# A minibinder against a Sphingomonas metallophosphoesterase

The target is a metallophosphoesterase family protein from Sphingomonas.

Target sequence: MTVLFTADTHFGDHRTINIQKRPFDSVAAMDAVLIKRWNAVVGPGDIVWHLGDVARRAADVPALLARLHGTKHLLRGNTDPDATADAPGWASVASYAEIDLAGHRLIMCHYPFRSWNGQHRRALNLHGHSHGRLKPVLRQYDVGVDARGFTPVTLEQIIAA

Starting binder: NKEDLEKWLIKALFIAIKELINHLGLYPPFPKPPKNKEDLEEVYKILKKEGIEVKFMMFKNDDGEPILIVILPYEDYAYAIRAPLKDLR

The two are predicted to dock like this:
Amino acid sequence: MTVLFTADTHFGDHRTINIQKRPFDSVAAMDAVLIKRWNAVVGPGDIVWHLGDVARRAADVPALLARLHGTKHLLRGNTDPDATADAPGWASVASYAEIDLAGHRLIMCHYPFRSWNGQHRRALNLHGHSHGRLKPVLRQYDVGVDARGFTPVTLEQIIAA
Amino acid sequence: NKEDLEKWLIKALFIAIKELINHLGLYPPFPKPPKNKEDLEEVYKILKKEGIEVKFMMFKNDDGEPILIVILPYEDYAYAIRAPLKDLR
Repeated sequence: MTVLFTADTHFGDHRTINIQKRPFDSVAAMDAVLIKRWNAVVGPGDIVWHLGDVARRAADVPALLARLHGTKHLLRGNTDPDATADAPGWASVASYAEIDLAGHRLIMCHYPFRSWNGQHRRALNLHGHSHGRLKPVLRQYDVGVDARGFTPVTLEQIIAA
Repeated sequence: NKEDLEKWLIKALFIAIKELINHLGLYPPFPKPPKNKEDLEEVYKILKKEGIEVKFMMFKNDDGEPILIVILPYEDYAYAIRAPLKDLR
């Protein structure tokens, strides 16, 4: 069992391709790569924390979650309406989480925090939203696809990078 | 109970907003601590005009104790305030 993190997939969102200059010729090409890379690293028994901004269309989310491997936890982003959060396929839905993993305390939200619980005790802040453009801050990590090669990542990969 | 939780949420939200205001130097025009849902709705309207949309939730810590978390997204970051419900009295 492996725990992985991702955010800002924006499935089906051609505007995000243009705004974030994602290297895809179409939404269909982007979605195919996102699904392929997810399933290449995520097995059926693995856990994925998606830190928000899932898809342009809430109606697509049930089918997307059925195609993606693993047990999925959502932390809602600013473009995740109730219909996305209520879709079948999420093991949990929240706006904030704190977990322990591999000897680290993780403080997780779609948004990067200015300061966070346990920061002075080396707790890690994992976030999305920034699309790889936020200035680096010690122990604060963007797990969004724009920062992570359009692939979910492990905590070991996050810290090593 | 529900009424006690609502009072604690109102108090916690006001504390979080006040800290955001103080930290960023923002002075939204809200006159008094909210006492009820109607006052709180007015605070939300004022903040929304300033581009601030407050989020809050409860989660349980490792000991099963309920924790209130208030999240204030602002520009590129968010501010979070967490407290055990006990400490909000």

All structures and changes in binding described here are computed predictions, not measurements.

## Binder strands 2 and 3 and their connecting loop

Problem: Binder Pro73 and Ala78 lie against target Tyr111. Ala78 also touches target Phe113 and pairs its backbone with Pro112 and Arg114, while binder Arg82 forms a salt bridge with target Glu98. If we swap in P73L, A78Y and R82T, does the binder hold on differently?

Solution: Yes, it is predicted to lose hold, so the starting binder remains the working design. The pose shifts, and Thr82 finds a backbone hydrogen bond to target Ser115. That probably cannot repay the lost salt bridge and the backbone pairing at position 78.

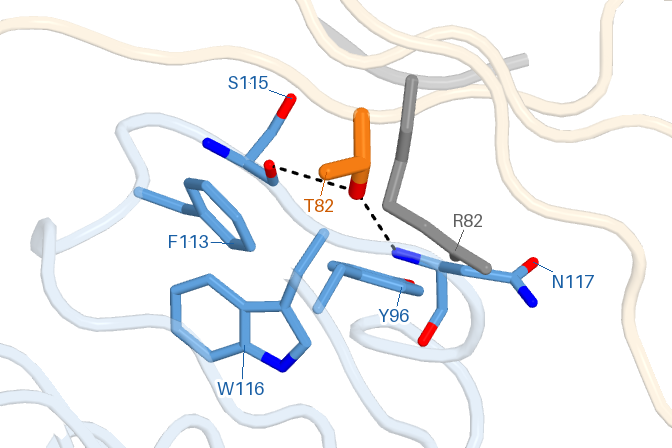
R82T near target Phe113, Ser115 and Asn117, with the old binder overlaid on the new pose; in close-ups, old side chains are gray, new ones orange and target residues blue. In every panel, a dashed line is a polar contact in that particular model; the description keeps to bonds found in a majority of the models.

Problem: Binder Asp76 grazes target Pro112, His129 and Leu134, and binder Ala80 rests on target Phe113. With D76G and A80P, how would the binder fare?

Solution: Likely far worse than the working design, and no reliable pose emerges. Proline lacks a backbone NH and may disrupt strand 3, while glycine may loosen the loop.

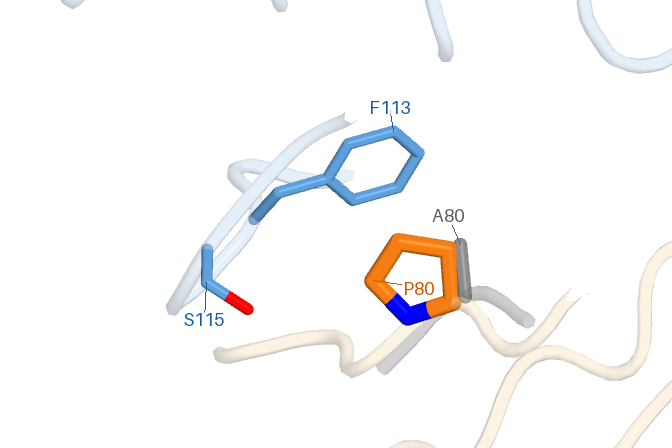
A80P beside target Phe113 and Ser115.

Problem: Binder Asp76 has only glancing contacts, whereas Arg82 engages target Glu98 and Asn117. Would D76A with R82Q make the binder better?

Solution: Probably not; it looks worse. Gln82 hydrogen-bonds to target Tyr96 and Glu98, but the pose shifts and binder Met57 and Ile71 leave Tyr96. As with threonine, a neutral side chain may be a poor replacement for arginine's charge.

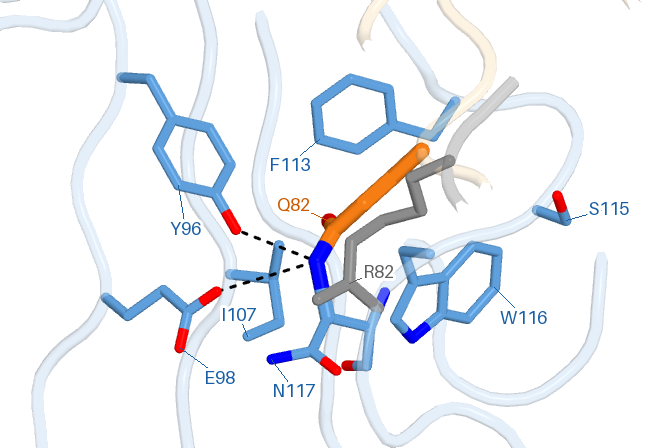
R82Q near target Tyr96, Glu98 and Asn117, with the old binder overlaid on the new pose.

Problem: Binder Ile71 nestles against target Ser95, Tyr96 and Cys109, and Asp76 skims the surface. Are I71Y and D76L likely to harm binding?

Solution: Yes, likely harmful. The binder cannot be placed with confidence, so we can only suspect that a ring crowds the space isoleucine fills.

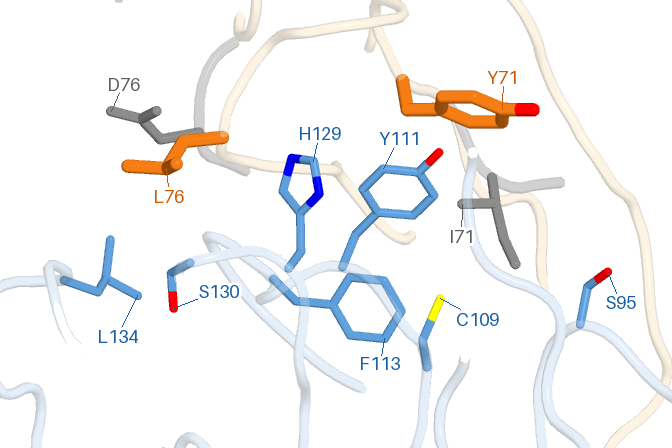
I71Y and D76L near target Cys109, Tyr111 and Leu134.

Problem: Binder Pro73 meets target Tyr111, and binder Tyr77 covers target Pro112, Phe113, Arg114 and Leu134. Is P73A with Y77E affinity-enhancing, affinity-reducing or affinity-neutral?

Solution: Affinity-reducing, by prediction. The binder adopts a different pose, where Ala73 has no lasting contact and Glu77 just brushes target His129. Glutamate probably cannot replace a ring on this largely nonpolar patch.

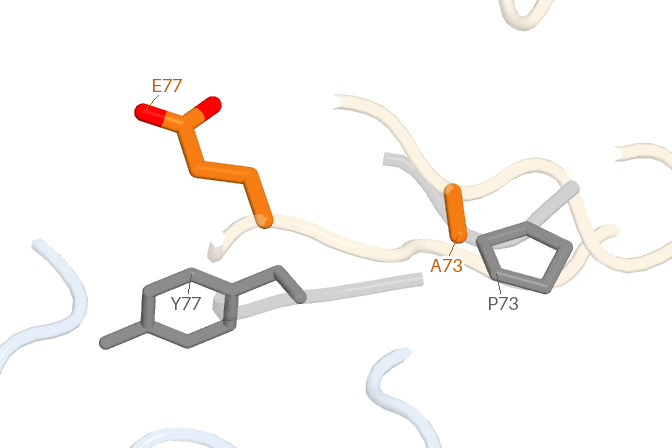
Y77E and P73A, with the old binder overlaid on the new pose and no target residue near enough to draw.

Problem: Return to binder Ile71, against target Ser95, Tyr96 and Cys109, and the lightly engaged Asp76. Do I71H and D76F improve recognition?

Solution: No, predicted recognition worsens greatly, with no dependable pose. Again a ring at 71 may fit badly, though both rings arrive alongside a greasy residue at 76, which could equally be responsible.

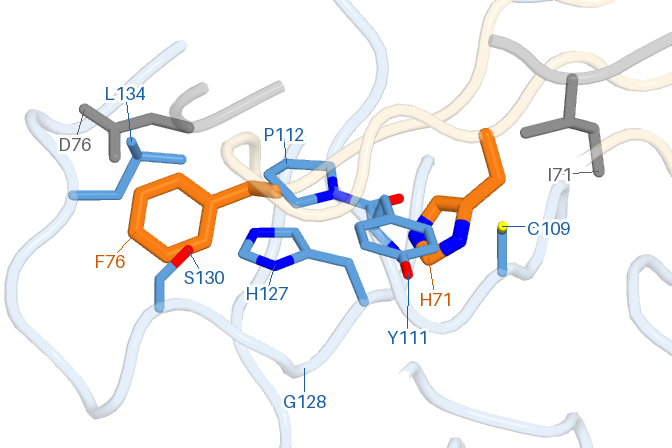
I71H and D76F near target Cys109, Tyr111 and Leu134, with the variant overlaid on the earlier pose.

Problem: Binder Ile69 leans on target Tyr96, and Tyr77 spans the patch around target Pro112 and Leu134. If we introduce I69E and Y77W, does the grip change?

Solution: Yes, it is expected to weaken sharply, and the pose is uncertain. Burying a charge against Tyr96 could be costly, and tryptophan may be too large. None of these substitutions is kept.

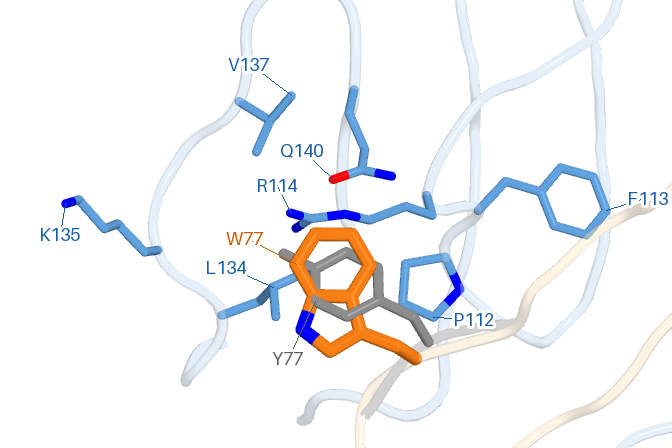
Y77W among target Pro112, Phe113, Arg114 and Leu134.

## Binder strand 1 and its surroundings

Problem: Binder Glu53 has no stable contact. Binder Asp62 forms a salt bridge with target Arg105 but sits near the like-charged Asp100. How would a binder carrying E53D and D62R compare?

Solution: Likely better, and it becomes the working design. Arg62 reverses the arrangement, bridging to Asp100 while lying near Arg105; Asp53 makes no contact. Perhaps the longer side chain pairs more comfortably, but the contacts alone do not explain the gain.

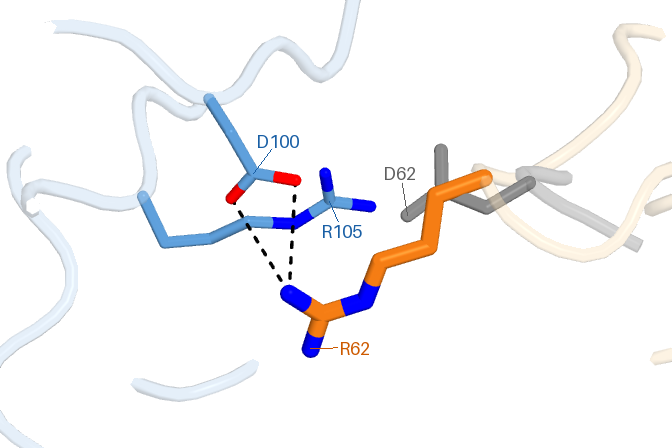
D62R beside target Asp100 and Arg105.

Problem: In this working design, binder Glu19 and Lys55 make no steady contact, and Pro73 touches target Tyr111. Would E19K, K55L and P73A improve it?

Solution: Probably, yes, and all three carry forward. Leu55 settles against target Asn78 and Tyr111, Ala73 keeps the Tyr111 contact, and Lys19 stays unengaged. Leucine beside an aromatic ring is a plausible, though not isolated, cause. P73A's presence here also points suspicion at Y77E in the earlier round.

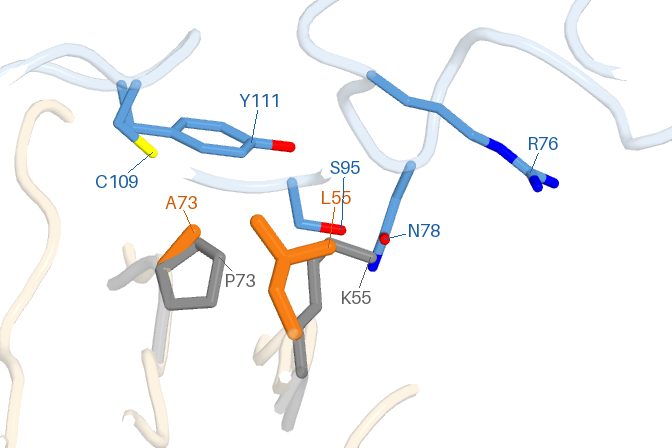
K55L and P73A near target Asn78 and Tyr111.

Problem: Binder Phe56 grazes target Ser95, Met57 covers target Ala94, Ser95 and Tyr96, and Phe59 meets target Tyr96 and Glu98. Are F56M, M57K and F59L likely to be harmful?

Solution: Yes, likely harmful, so they are dropped. Most contacts survive, although Lys57 loses Ser95. A charged lysine and a smaller leucine may cover Tyr96 less well.

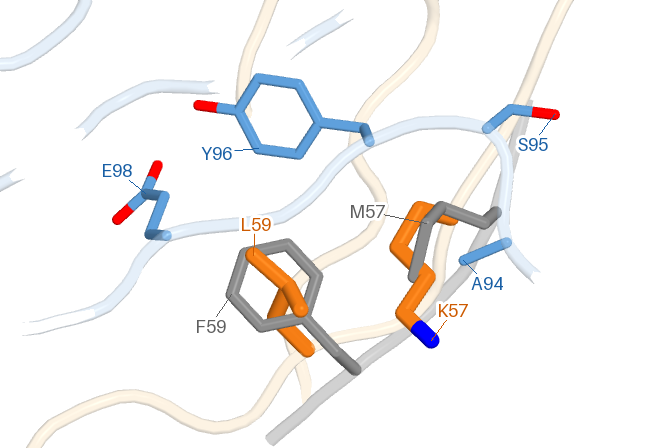
M57K and F59L beside target Ala94, Ser95, Tyr96 and Glu98.

## The binder's sheet and helix 1

Problem: Binder Ala73 touches target Tyr111, Ala78 pairs with the target backbone, and Tyr79 lies along target Arg114. How should we categorise the effect of A73E, A78G and Y79M on affinity?

Solution: Strongly affinity-reducing in the prediction. Glu73 gains a hydrogen bond to Tyr111 and Met79 still reaches Arg114, but the pose shifts and Gly78 loses the backbone pairing. Since tyrosine loses it too, alanine may be the size that holds the strands together.

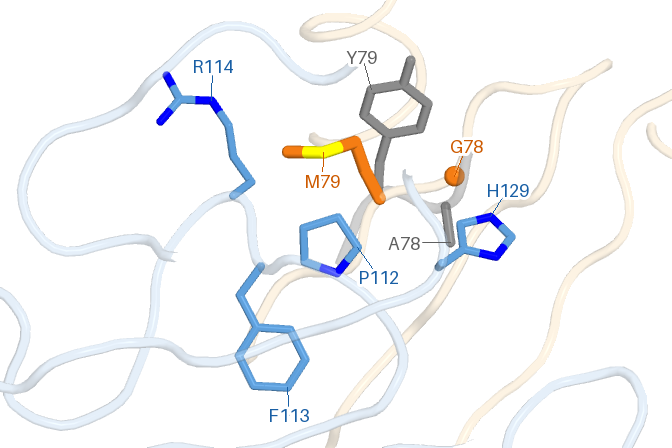
A78G and Y79M near target Pro112, Phe113 and Arg114, with the old binder overlaid on the new pose.

Problem: Neither binder His23, in helix 1, nor Asn61, in strand 1, steadily touches the target. Do H23E and N61D confer better recognition?

Solution: Yes, predicted recognition improves, and this becomes the working design. Neither new residue makes a steady contact, so the reason is unclear; longer-range attraction to the target's arginines is one possibility.

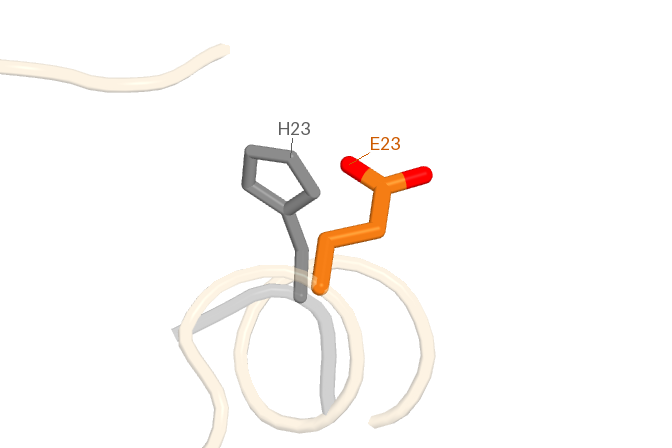
H23E, with no target residue near enough to draw.

Problem: Binder Met57 covers target Ala94 through Tyr96, while Arg62 bridges to target Asp100 and rests against Arg105. If we swap in M57A and R62K, is the hold any different?

Solution: Yes, it is modelled as weaker. Ala57 scarcely reaches Tyr96, and Lys62 has no persistent partner. Alanine probably leaves a gap, and positive charge alone seems insufficient to keep the bridge.

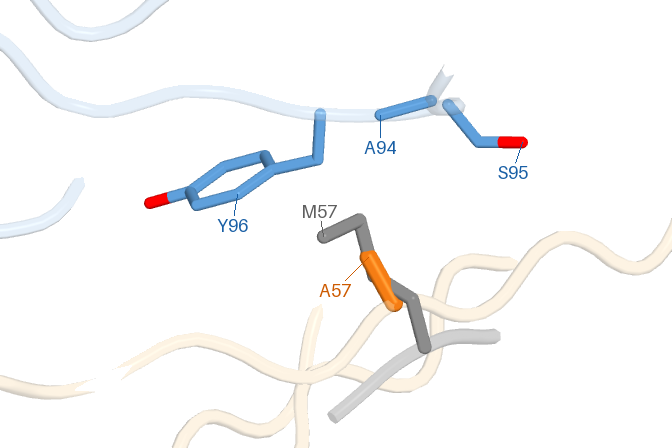
M57A beside target Ala94, Ser95 and Tyr96.

Problem: Binder Leu9 and Ile17, both in helix 1, have no regular contact with the target. How would the binder fare with L9Y and I17A?

Solution: Likely far worse. The new residues also stay off the target, so contacts offer no explanation. The substitutions may disturb the binder's own core.

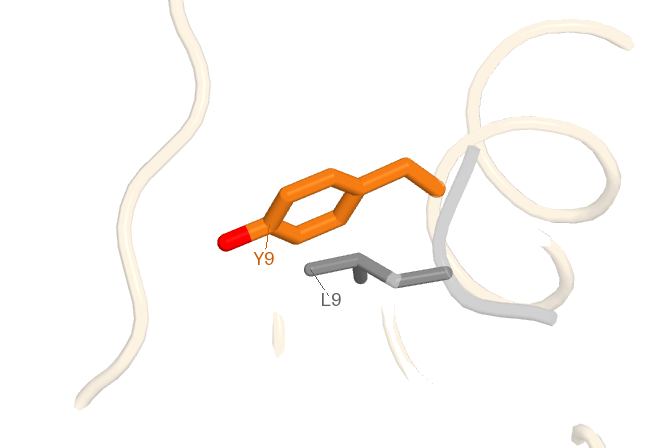
L9Y, with no target residue near enough to draw.

Problem: Binder Phe59 meets target Tyr96 and Glu98, and Tyr77 now covers target Pro112, Arg114 and Leu134. Would F59Y with Y77N make the binder better?

Solution: Probably not; it looks much worse. Tyr59 keeps both contacts, but Asn77 retains only Arg114. Uncovering the nonpolar Pro112 and Leu134 is the likelier cost.

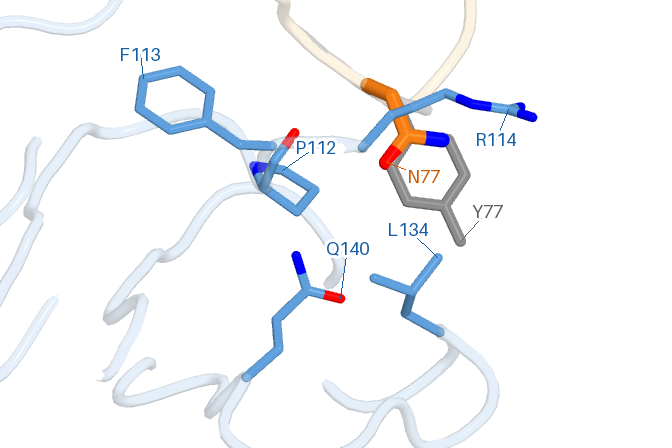
Y77N near target Pro112, Arg114 and Leu134.

## What the target wants

The best design carries E19K, H23E, E53D, K55L, N61D, D62R and P73A. It is predicted to bind far better than the starting binder, with a confidently modelled interface.

Final binder: NKEDLEKWLIKALFIAIKKLINELGLYPPFPKPPKNKEDLEEVYKILKKEGIDVLFMMFKDRDGEPILIVILAYEDYAYAIRAPLKDLR

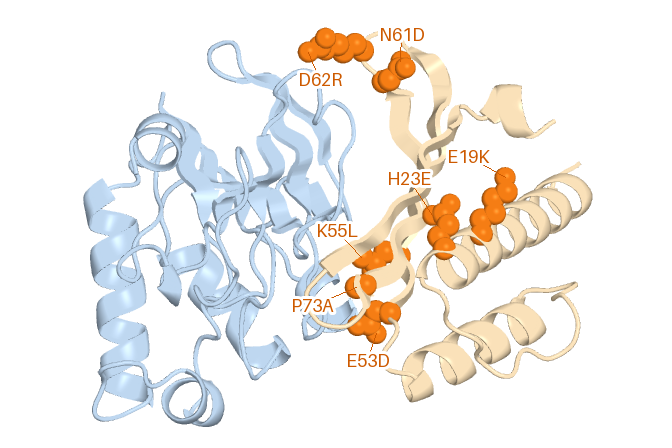
The whole final complex, with the target pale blue, the binder pale orange and side chains that differ from the start as orange spheres.

The predictions favor nonpolar cover over the target's aromatic residues: binder Met57, Phe59, Ile69 and Ile71 on Tyr96, Leu55 and Ala73 on Tyr111, and Ala80 on Phe113. On binder strand 3, they favor a small Ala78 paired with the target backbone, flanked by Tyr77 over target Pro112 and Leu134 and Tyr79 along target Arg114. Binder arginines at 62 and 82 suit target Asp100 and Glu98.

Because substitutions came in groups, individual blame is tentative. Still, the predictions argue against charges at binder positions 57 and 69, rings at 71, proline or glycine in strand 3, replacing Asp76, Tyr77 or either arginine, and disturbing the nonpolar residues of helix 1.